# Tuning a minibinder against vacuolar protein-sorting-associated protein 25

The starting design was a helical minibinder of 63 residues that laid its first and third helices against vacuolar protein-sorting-associated protein 25 from Monodopsidaceae. Every structure and binding outcome described here was computed, and none was measured.

Target sequence: MVASPVPPEEALPEYHGFPPFFTLQPVLETRKMQLKLWRELVLKWHQAKGVQILKLNEWPHFANPAINRTLPLDGRREVVQSLVTSGHAEWKDDSRTTALVLWRSPQEVAASILTFIRDNGMAGNVYTVYELRAGDEITVGADFHGTEPTIFRRALEILERQGKAALFKGSSEEGDGIKFVADA

Starting binder: MSDLEMLIGINPDLPLLMRLAAGEDVEPTPAQEQFLADLADLSPEQKARFARFAERARRRRER

Predicted complex (target, then binder):
């Protein structure tokens, strides 16, 4: 609902069809604008798809085959690092080939979970973390469904620190139990 | 200012690149060669837009 419907692949922004966009610009002012546009593209695409993993070697929009252009890996790393510096991404690996894209903060995910629990009368029941995050029954269709496990866990920990949920140790992180506090 | 015009219009190499496109015997750097290759791959619409923007930039420098 919050995201404008950005047509993802077939209606990429005009600048994605501009060949210099794929050449890391040597002039500082031009590079700052270039990186700003790349950040916006990455964030909007991932938000529109509901995807939080960016694999630098697999994301197709670092390339535009129609104009025979590809952003080289060093440029891709600069784009992601620019997102990290602005608080909108985190590297998942030391080799810097995979990143988490934080188009929603853990605080926003936490708020969405709590709203869903309240709206569906789910307080007081115990669920596994997996059931809430990615299970095929209870939360299918919730806007947090399919959230990346690290981000989802942070969201649950926020709720626990606020006294709105309690986590119970299980056999694995995804097998942990969680119970939401009924709020009268 | 459009994002496309920003990438073109603030490039400090633009005057040299216009001279190279006109056939002047100037040795380009590797970065200038890449920019020329990018310009060569512009669509007709992008070329027309680039030409209008380059003309506006030229007029601003003459003021």
């Amino acid at each position: 609902m919050v995201a404008s419907p950005v047509p993802p692949e077939e209606a990429l922004p005009e600048y994605h069809g501009f060949p210099p966009f794929f050449t890391l610009q040597p002039v500082l002012e031009t590079r700052k604008m270039q990186l700003k546009l790349w950040r916006e593209l990455v964030l909007k695409w991932h938000q529109a798809k509901g995807v939080q993993i960016l694999k630098l070697n697999e994301w197709p929009h670092f390339a535009n085959p129609a104009i025979n252009r590809t952003l080289p890996l060093d440029g891709r790393r600069e784009v992601v690092q620019s997102l990290v510096t602005s608080g909108h991404a985190e590297w998942k690996d030391d080799s810097r080939t995979t990143a988490l894209v934080l188009w929603r903060s853990p605080q926003e995910v936490a708020a969405s979970i709590l709203t869903f629990i309240r709206d569906n009368g789910m307080a007081g029941n115990v669920y596994t973390v997996y059931e809430l995050r990615a299970g095929d029954e209870i939360t299918v269709g919730a806007d947090f469904h399919g959230t990346e496990p690290t981000i989802f866990r942070r969201a649950l920990e926020i709720l626990e620190r606020q006294g709105k949920a309690a986590l119970f140790k299980g056999s694995s992180e995804e097998g942990d139990g969680i119970k939401f506090v009924a709020d009268a | 200012m459009s994002d496309l015009e920003m990438l073109i219009g603030i490039n400090p190499d633009l005057p040299l690149l216009m001279r190279l496109a006109a056939g002047e015997d100037v040795e380009p750097t590797p970065a200038q060669e890449q920019f020329l290759a990018d310009l060569a791959d512009l669509s007709p619409e992008q070329k027309a837009r680039f030409a209008r923007f380059a003309e506006r930039a030229r007029r601003r420098r003459e003021r």

The binder's first helix covered target Phe18 and a helical stretch bearing Thr30, Met33, Gln34 and Leu37. Its third helix crossed target Pro19 and Pro20, with binder Asp38 making polar contacts to target Thr23 and Arg69. From the fourth helix, Arg49 formed a salt bridge with target Glu14.

Each variant carried replacements in the binder and was built on, and compared with, the incumbent, meaning the best design up to that point.

## The first helix and the scaffold behind it

The first variant changed leucine 7 to phenylalanine. The leucine had rested against target Phe18 and Gln34. When this replacement was introduced, the predicted complex was tighter, and the variant became the incumbent. The ring kept both contacts and also reached target Pro20, Phe21, Gln25, Thr30, Met33 and Leu37. A large aromatic side chain probably filled a partly hydrophobic pocket more completely than leucine had.

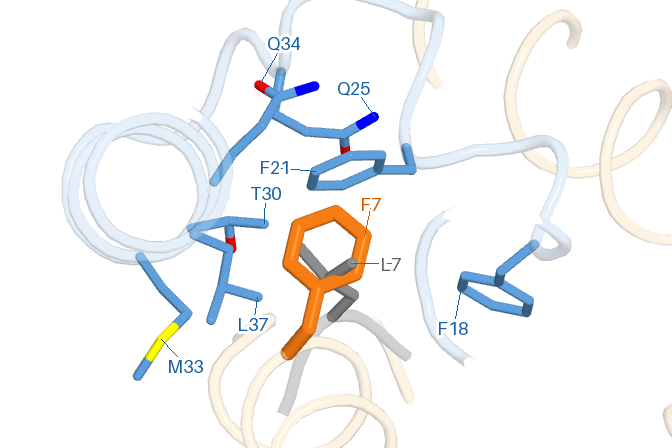
Leucine 7 (gray) to phenylalanine (orange), with target residues including Phe18, Phe21, Met33 and Leu37 in blue. These views use one predicted model apiece and draw its polar contacts as dashes; the discussion ignores those that don't recur across predictions.

The next variant combined isoleucine 10 to threonine, leucine 16 to threonine and phenylalanine 53 to leucine. Only Ile10 had made steady contact, with target Glu29, Thr30 and Met33. Predicted binding surpassed that of the incumbent, and all three replacements were carried forward. Thr10 stayed against target Glu29 and Met33 and formed a backbone hydrogen bond with Thr30, while binder Leu53 grazed target Glu14. Binder Leu39 and Phe50 gained contacts with target Pro20 and Phe18, respectively, though some others lapsed. Threonine may have suited this partly polar edge, but no replacement could be credited alone.

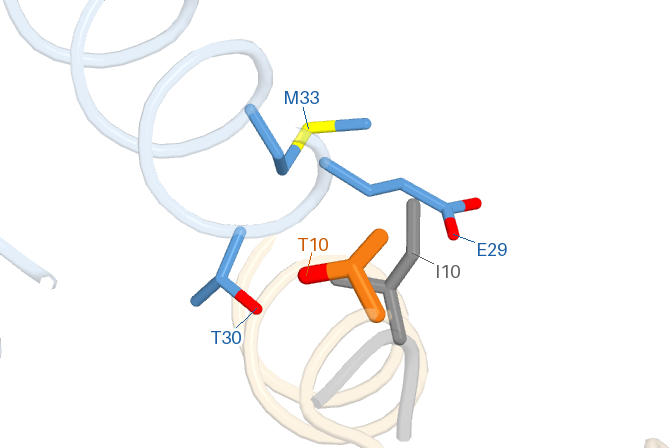
Isoleucine 10 to threonine, beside target Glu29, Thr30 and Met33.

In the second helix, methionine 18 to leucine was paired with alanine 21 to isoleucine. Neither original residue had lasting contact with the target. The sequence containing them was predicted to bind more tightly and became the incumbent. The new side chains also stayed off the target, although binder Thr10 gained a further hydrogen bond to target Thr30 and binder Gln34 met target Thr23. Better internal packing may have helped; direct contacts offered no explanation.

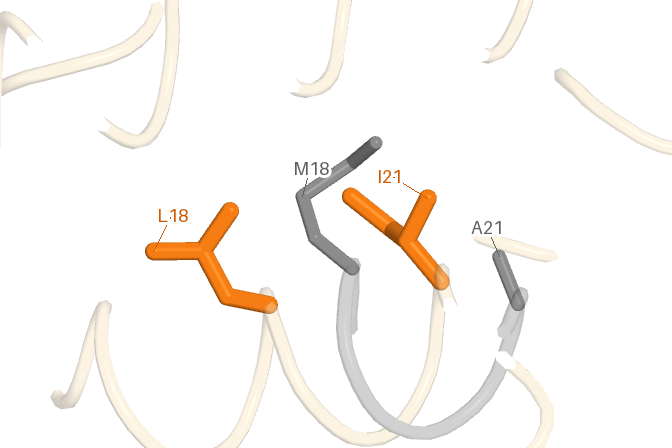
Methionine 18 to leucine and alanine 21 to isoleucine, with no target residue near enough to show.

## Around the target's Arg69 and paired prolines

Proline 15 to glutamine, glutamate 33 to arginine and alanine 37 to glutamate came together. Of the original residues, only Ala37 had reached the target, brushing Arg69. With these introduced, the modelled complex was far weaker, and the incumbent stayed. Glu37 made a backbone hydrogen bond with target Arg69, while Gln15 and Arg33 found no steady partner. Binder Leu14 and Leu18 met target Phe18 as binder Phe35 left it, and binder Pro12 lost target Val27. This suggested a rearrangement around the second helix, possibly from removing a rigid proline.

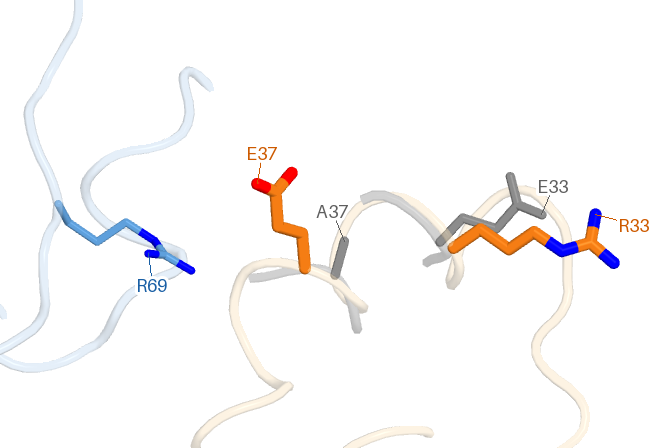
Alanine 37 to glutamate and glutamate 33 to arginine, with target Arg69.

Another variant changed aspartate 38 to histidine, leucine 42 to arginine and leucine 53 to glutamate. Asp38 had lain over target Pro19 and Pro20, hydrogen-bonded to Thr23 and held Arg69 through a salt bridge and a backbone hydrogen bond. Leu42 had touched target Pro19, and Leu53 had skimmed target Glu14. Predicted binding trailed far behind that of the incumbent, and the binder could not be placed reliably. A lost salt bridge, a charge beside the target's proline or repulsion from its Glu14 could each have contributed.

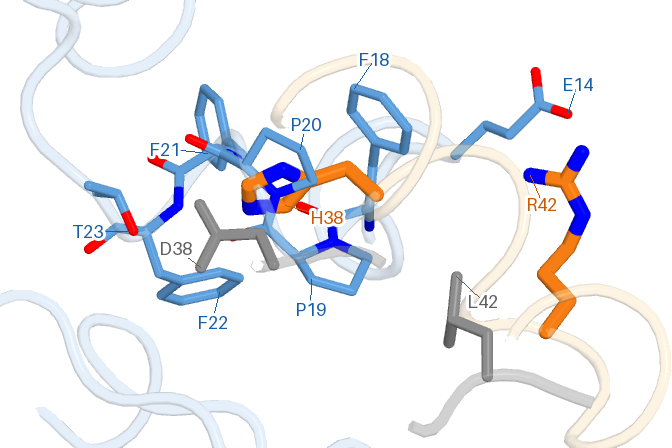
Aspartate 38 to histidine and leucine 42 to arginine, laid onto the earlier design's pose, with target Glu14 and Phe18 through Thr23.

## The target's Phe18 patch and its surroundings

Leucine 4 to phenylalanine was combined with leucine 42 to valine and phenylalanine 50 to isoleucine. Leu4 had sat against target Glu14, Tyr15 and Phe18, Leu42 against target Pro19, and Phe50 against target Phe18. This sequence was predicted to bind far more loosely, with no dependable arrangement of the complex. All three positions stayed hydrophobic, so shape and size probably mattered as well.

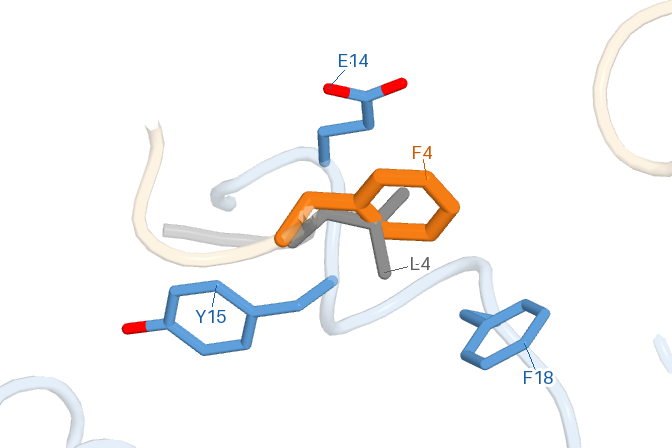
Leucine 4 to phenylalanine, beside target Glu14, Tyr15 and Phe18.

Methionine 6 to glutamate was then tried with proline 15 to glutamine. Met6 had only brushed target Met33, and Pro15 had no steady contact. When both were introduced, the computed complex was much weaker. Glu6 leaned on target Met33, binder Leu14 and Leu18 again met target Phe18, and binder Pro12 again lost target Val27. The recurring shift cast suspicion on the proline replacement.

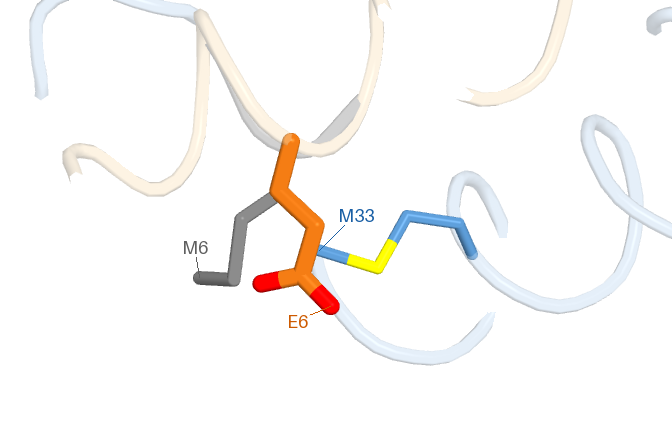
Methionine 6 to glutamate, beside target Met33.

The following variant changed alanine 31 to glycine, phenylalanine 35 to methionine and aspartate 38 to phenylalanine. Ala31 had lightly touched target Pro26 and Val27, Phe35 had covered target Phe18 and Pro20, and Asp38 had bonded to target Thr23 and Arg69. Modelled binding fell far short of the incumbent's, and no trustworthy placement emerged. Phenylalanine could not supply aspartate's polar bonds, though a helix loosened by glycine or the missing ring at position 35 may also have mattered.

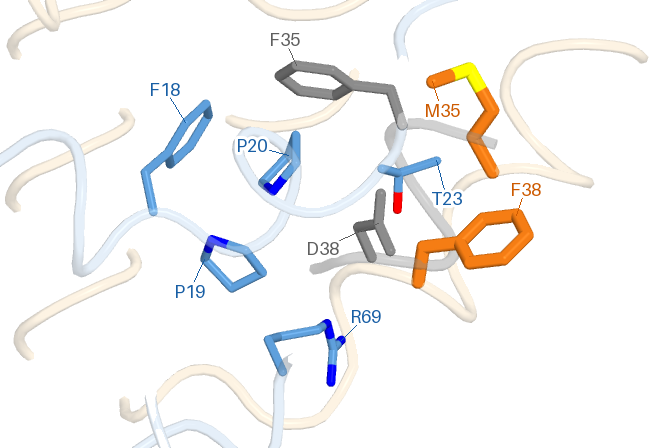
Aspartate 38 to phenylalanine and phenylalanine 35 to methionine, with target Phe18, Pro19, Pro20, Thr23 and Arg69.

Alanine 22 to glycine altered a second-helix residue that lay clear of the target. The resulting sequence was predicted to bind about as tightly as before, and the incumbent was retained. Glycine made no contact either, consistent with a position outside the interface.

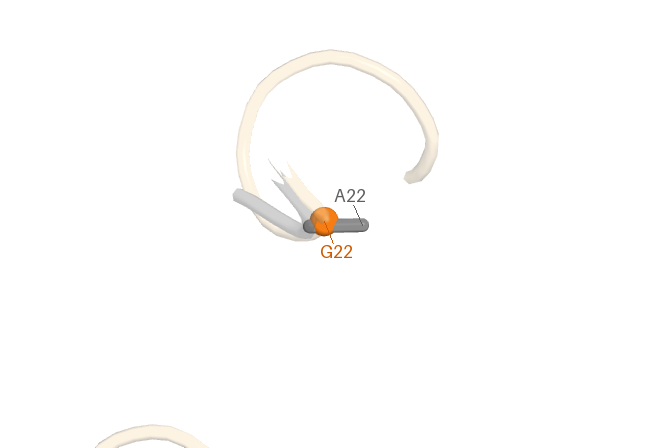
Alanine 22 to glycine, with no target residue close enough to draw.

Methionine 6 to glutamate was next made alone, at the side chain that had grazed target Met33. With it introduced, the predicted complex was essentially no different in strength, and the replacement was not kept. Glu6 rested on target Met33, presumably through the nonpolar part of its side chain. The earlier paired loss therefore pointed to proline 15 to glutamine, alone or in combination.

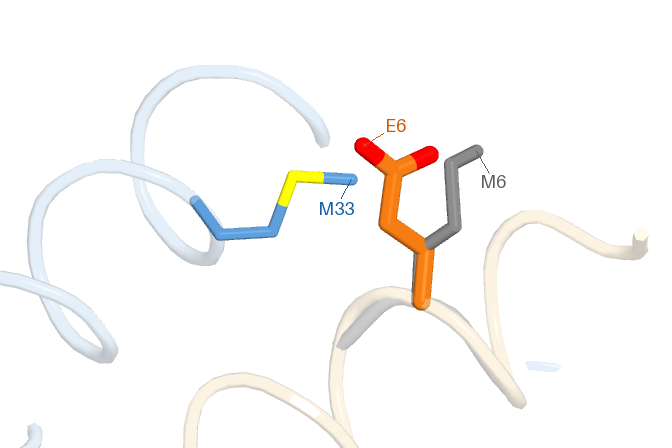
Methionine 6 to glutamate, shown with target Met33.

Leucine 4 to asparagine changed the residue nestled against target Glu14, Tyr15 and Phe18. Computed binding trailed the incumbent's by a wide margin, and the binder's position became uncertain. A small polar amide was probably a poor cover for the target's aromatic rings. Since bulky phenylalanine had also appeared here in a much weaker variant, the site seemed to suit a medium-sized hydrophobic residue.

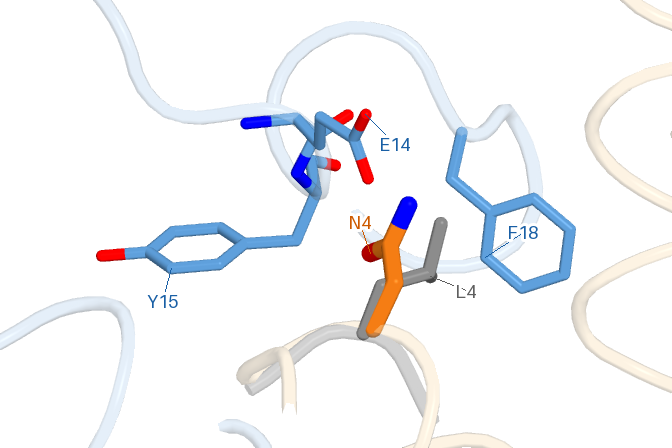
Leucine 4 to asparagine, with target Glu14, Tyr15 and Phe18.

Glutamine 32 to alanine shortened a third-helix side chain with no steady target partner. This sequence bound with roughly unchanged predicted tightness and was not adopted. Ala32 stayed off the target, but binder Asp38 traded its salt bridge with target Arg69 for a hydrogen bond to target Gln25, and binder Phe35 reached target Gln25 and Thr30. The gains may have offset the loss.

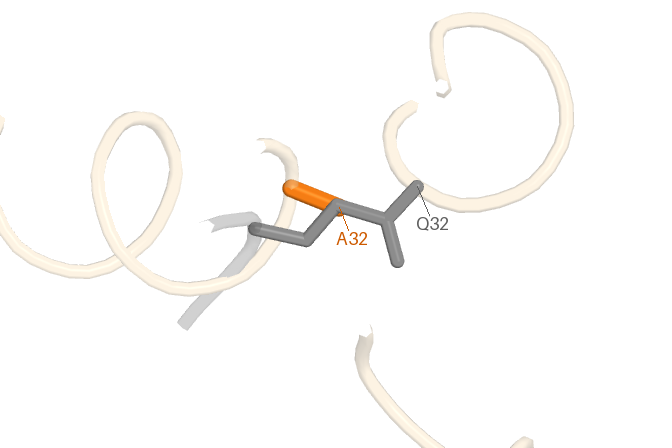
Glutamine 32 to alanine, with no target residue in drawing range.

## Across the first and third helices

Leucine 4 to isoleucine, phenylalanine 7 to leucine and phenylalanine 50 to isoleucine were made together. All three original residues had touched target Phe18, with Phe7 also filling the adjoining pocket. When they were replaced, the modelled complex was far weaker and lacked a reliable geometry. Undoing the earlier gain at position 7 probably contributed, and isoleucine, which branches near the backbone, may have fitted poorly at the other sites.

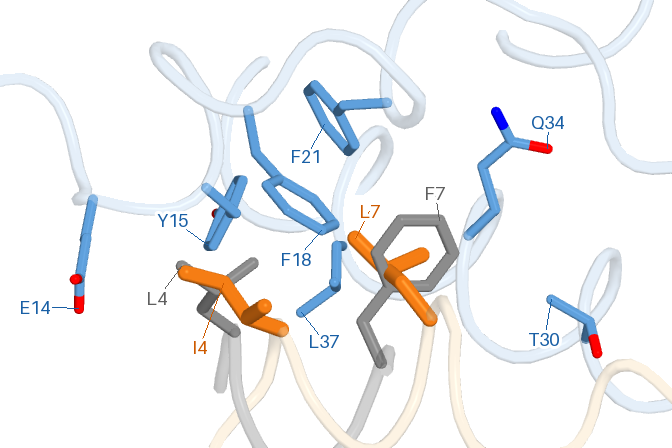
Phenylalanine 7 to leucine and leucine 4 to isoleucine, with target residues including Tyr15, Phe18, Phe21 and Leu37.

Phenylalanine 7 to methionine was joined by alanine 31 to serine and aspartate 38 to asparagine. These altered the pocket ring, the light contact with target Pro26 and Val27, and the acidic partner of target Thr23 and Arg69. Predicted binding lagged far behind the incumbent's, without a convincing docked position. Flexible methionine may have filled the pocket poorly, and neutral asparagine could not form a salt bridge, but the effects were not separable.

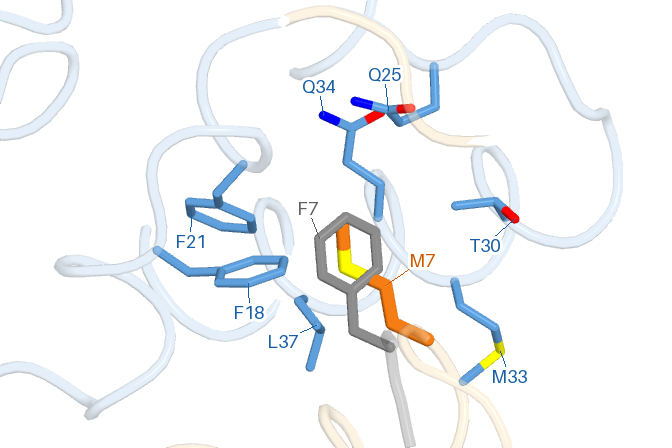
Phenylalanine 7 to methionine, among target residues including Phe18, Phe21, Met33 and Gln34.

Methionine 6 to glutamate and alanine 22 to glycine were then combined. Met6 had skimmed target Met33, while Ala22 had no target partner. The sequence containing both was predicted to bind more loosely, although each had been tolerated alone. Glu6 again lay against target Met33, and binder Gln34 lost target Thr23. The contacts explained little; small costs to helix stability may have added up.

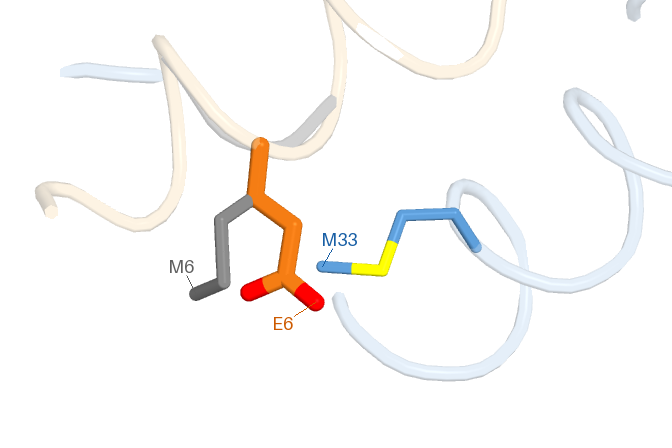
Methionine 6 to glutamate, next to target Met33.

Phenylalanine 35 to alanine came with aspartate 38 to glutamate and arginine 49 to lysine. Phe35 had contacted target Phe18 and Pro20, Asp38 had engaged target Pro19, Pro20, Thr23 and Arg69, and Arg49 had paired with target Glu14. With these introduced, the predicted complex was far weaker. Lys49 preserved its salt bridge, but Ala35 lost touch with the target. Glu38 kept the hydrogen bonds while giving up the proline contacts and the salt bridge to target Arg69, which paired with binder Asp41 instead. Lost packing at positions 35 and 38 was a plausible cause.

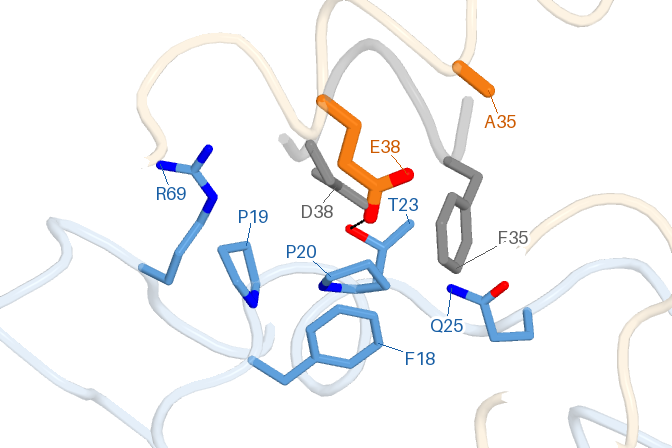
Aspartate 38 to glutamate and phenylalanine 35 to alanine, with target Phe18, Pro19, Pro20, Thr23, Gln25 and Arg69.

## The interface as a whole

The best design was the third variant, predicted to bind far better than the start. It carried leucine 7 to phenylalanine, isoleucine 10 to threonine, leucine 16 to threonine, methionine 18 to leucine, alanine 21 to isoleucine and phenylalanine 53 to leucine.

Final binder: MSDLEMFIGTNPDLPTLLRLIAGEDVEPTPAQEQFLADLADLSPEQKARFARLAERARRRRER

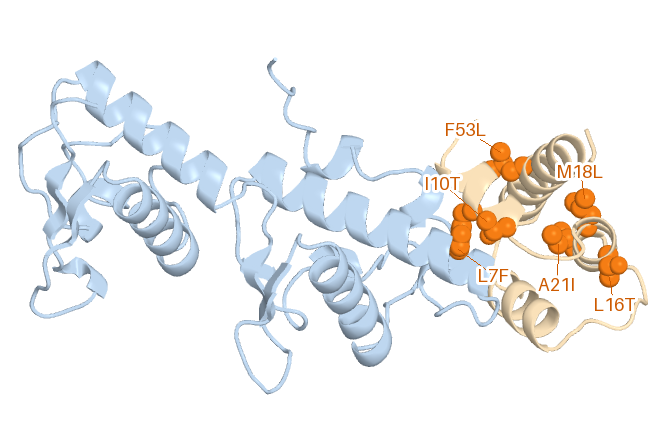
The whole final complex, with the target pale blue, the binder pale orange and side chains that differ from the start as orange spheres.

The predictions favored a closely fitted hydrophobic cover over target Phe18, Pro19 and Pro20. The clearest evidence supported an aromatic ring at binder position 7 and leucine rather than a small polar residue at position 4. Binder Ile8, Phe35, Leu39, Leu42 and Phe50 completed that surface. At its edges, the favored design placed Thr10 by target Thr30, the short acidic Asp38 by target Thr23 and Arg69, and a positive residue at position 49 by target Glu14, although none of these was tested alone.

Behind the interface, the predictions favored binder Leu18 and Ile21 together, and keeping Pro15. They disfavored combinations that shrank or reshaped the hydrophobic cover or replaced Asp38, and they cautioned against assuming that two individually harmless replacements would be harmless together.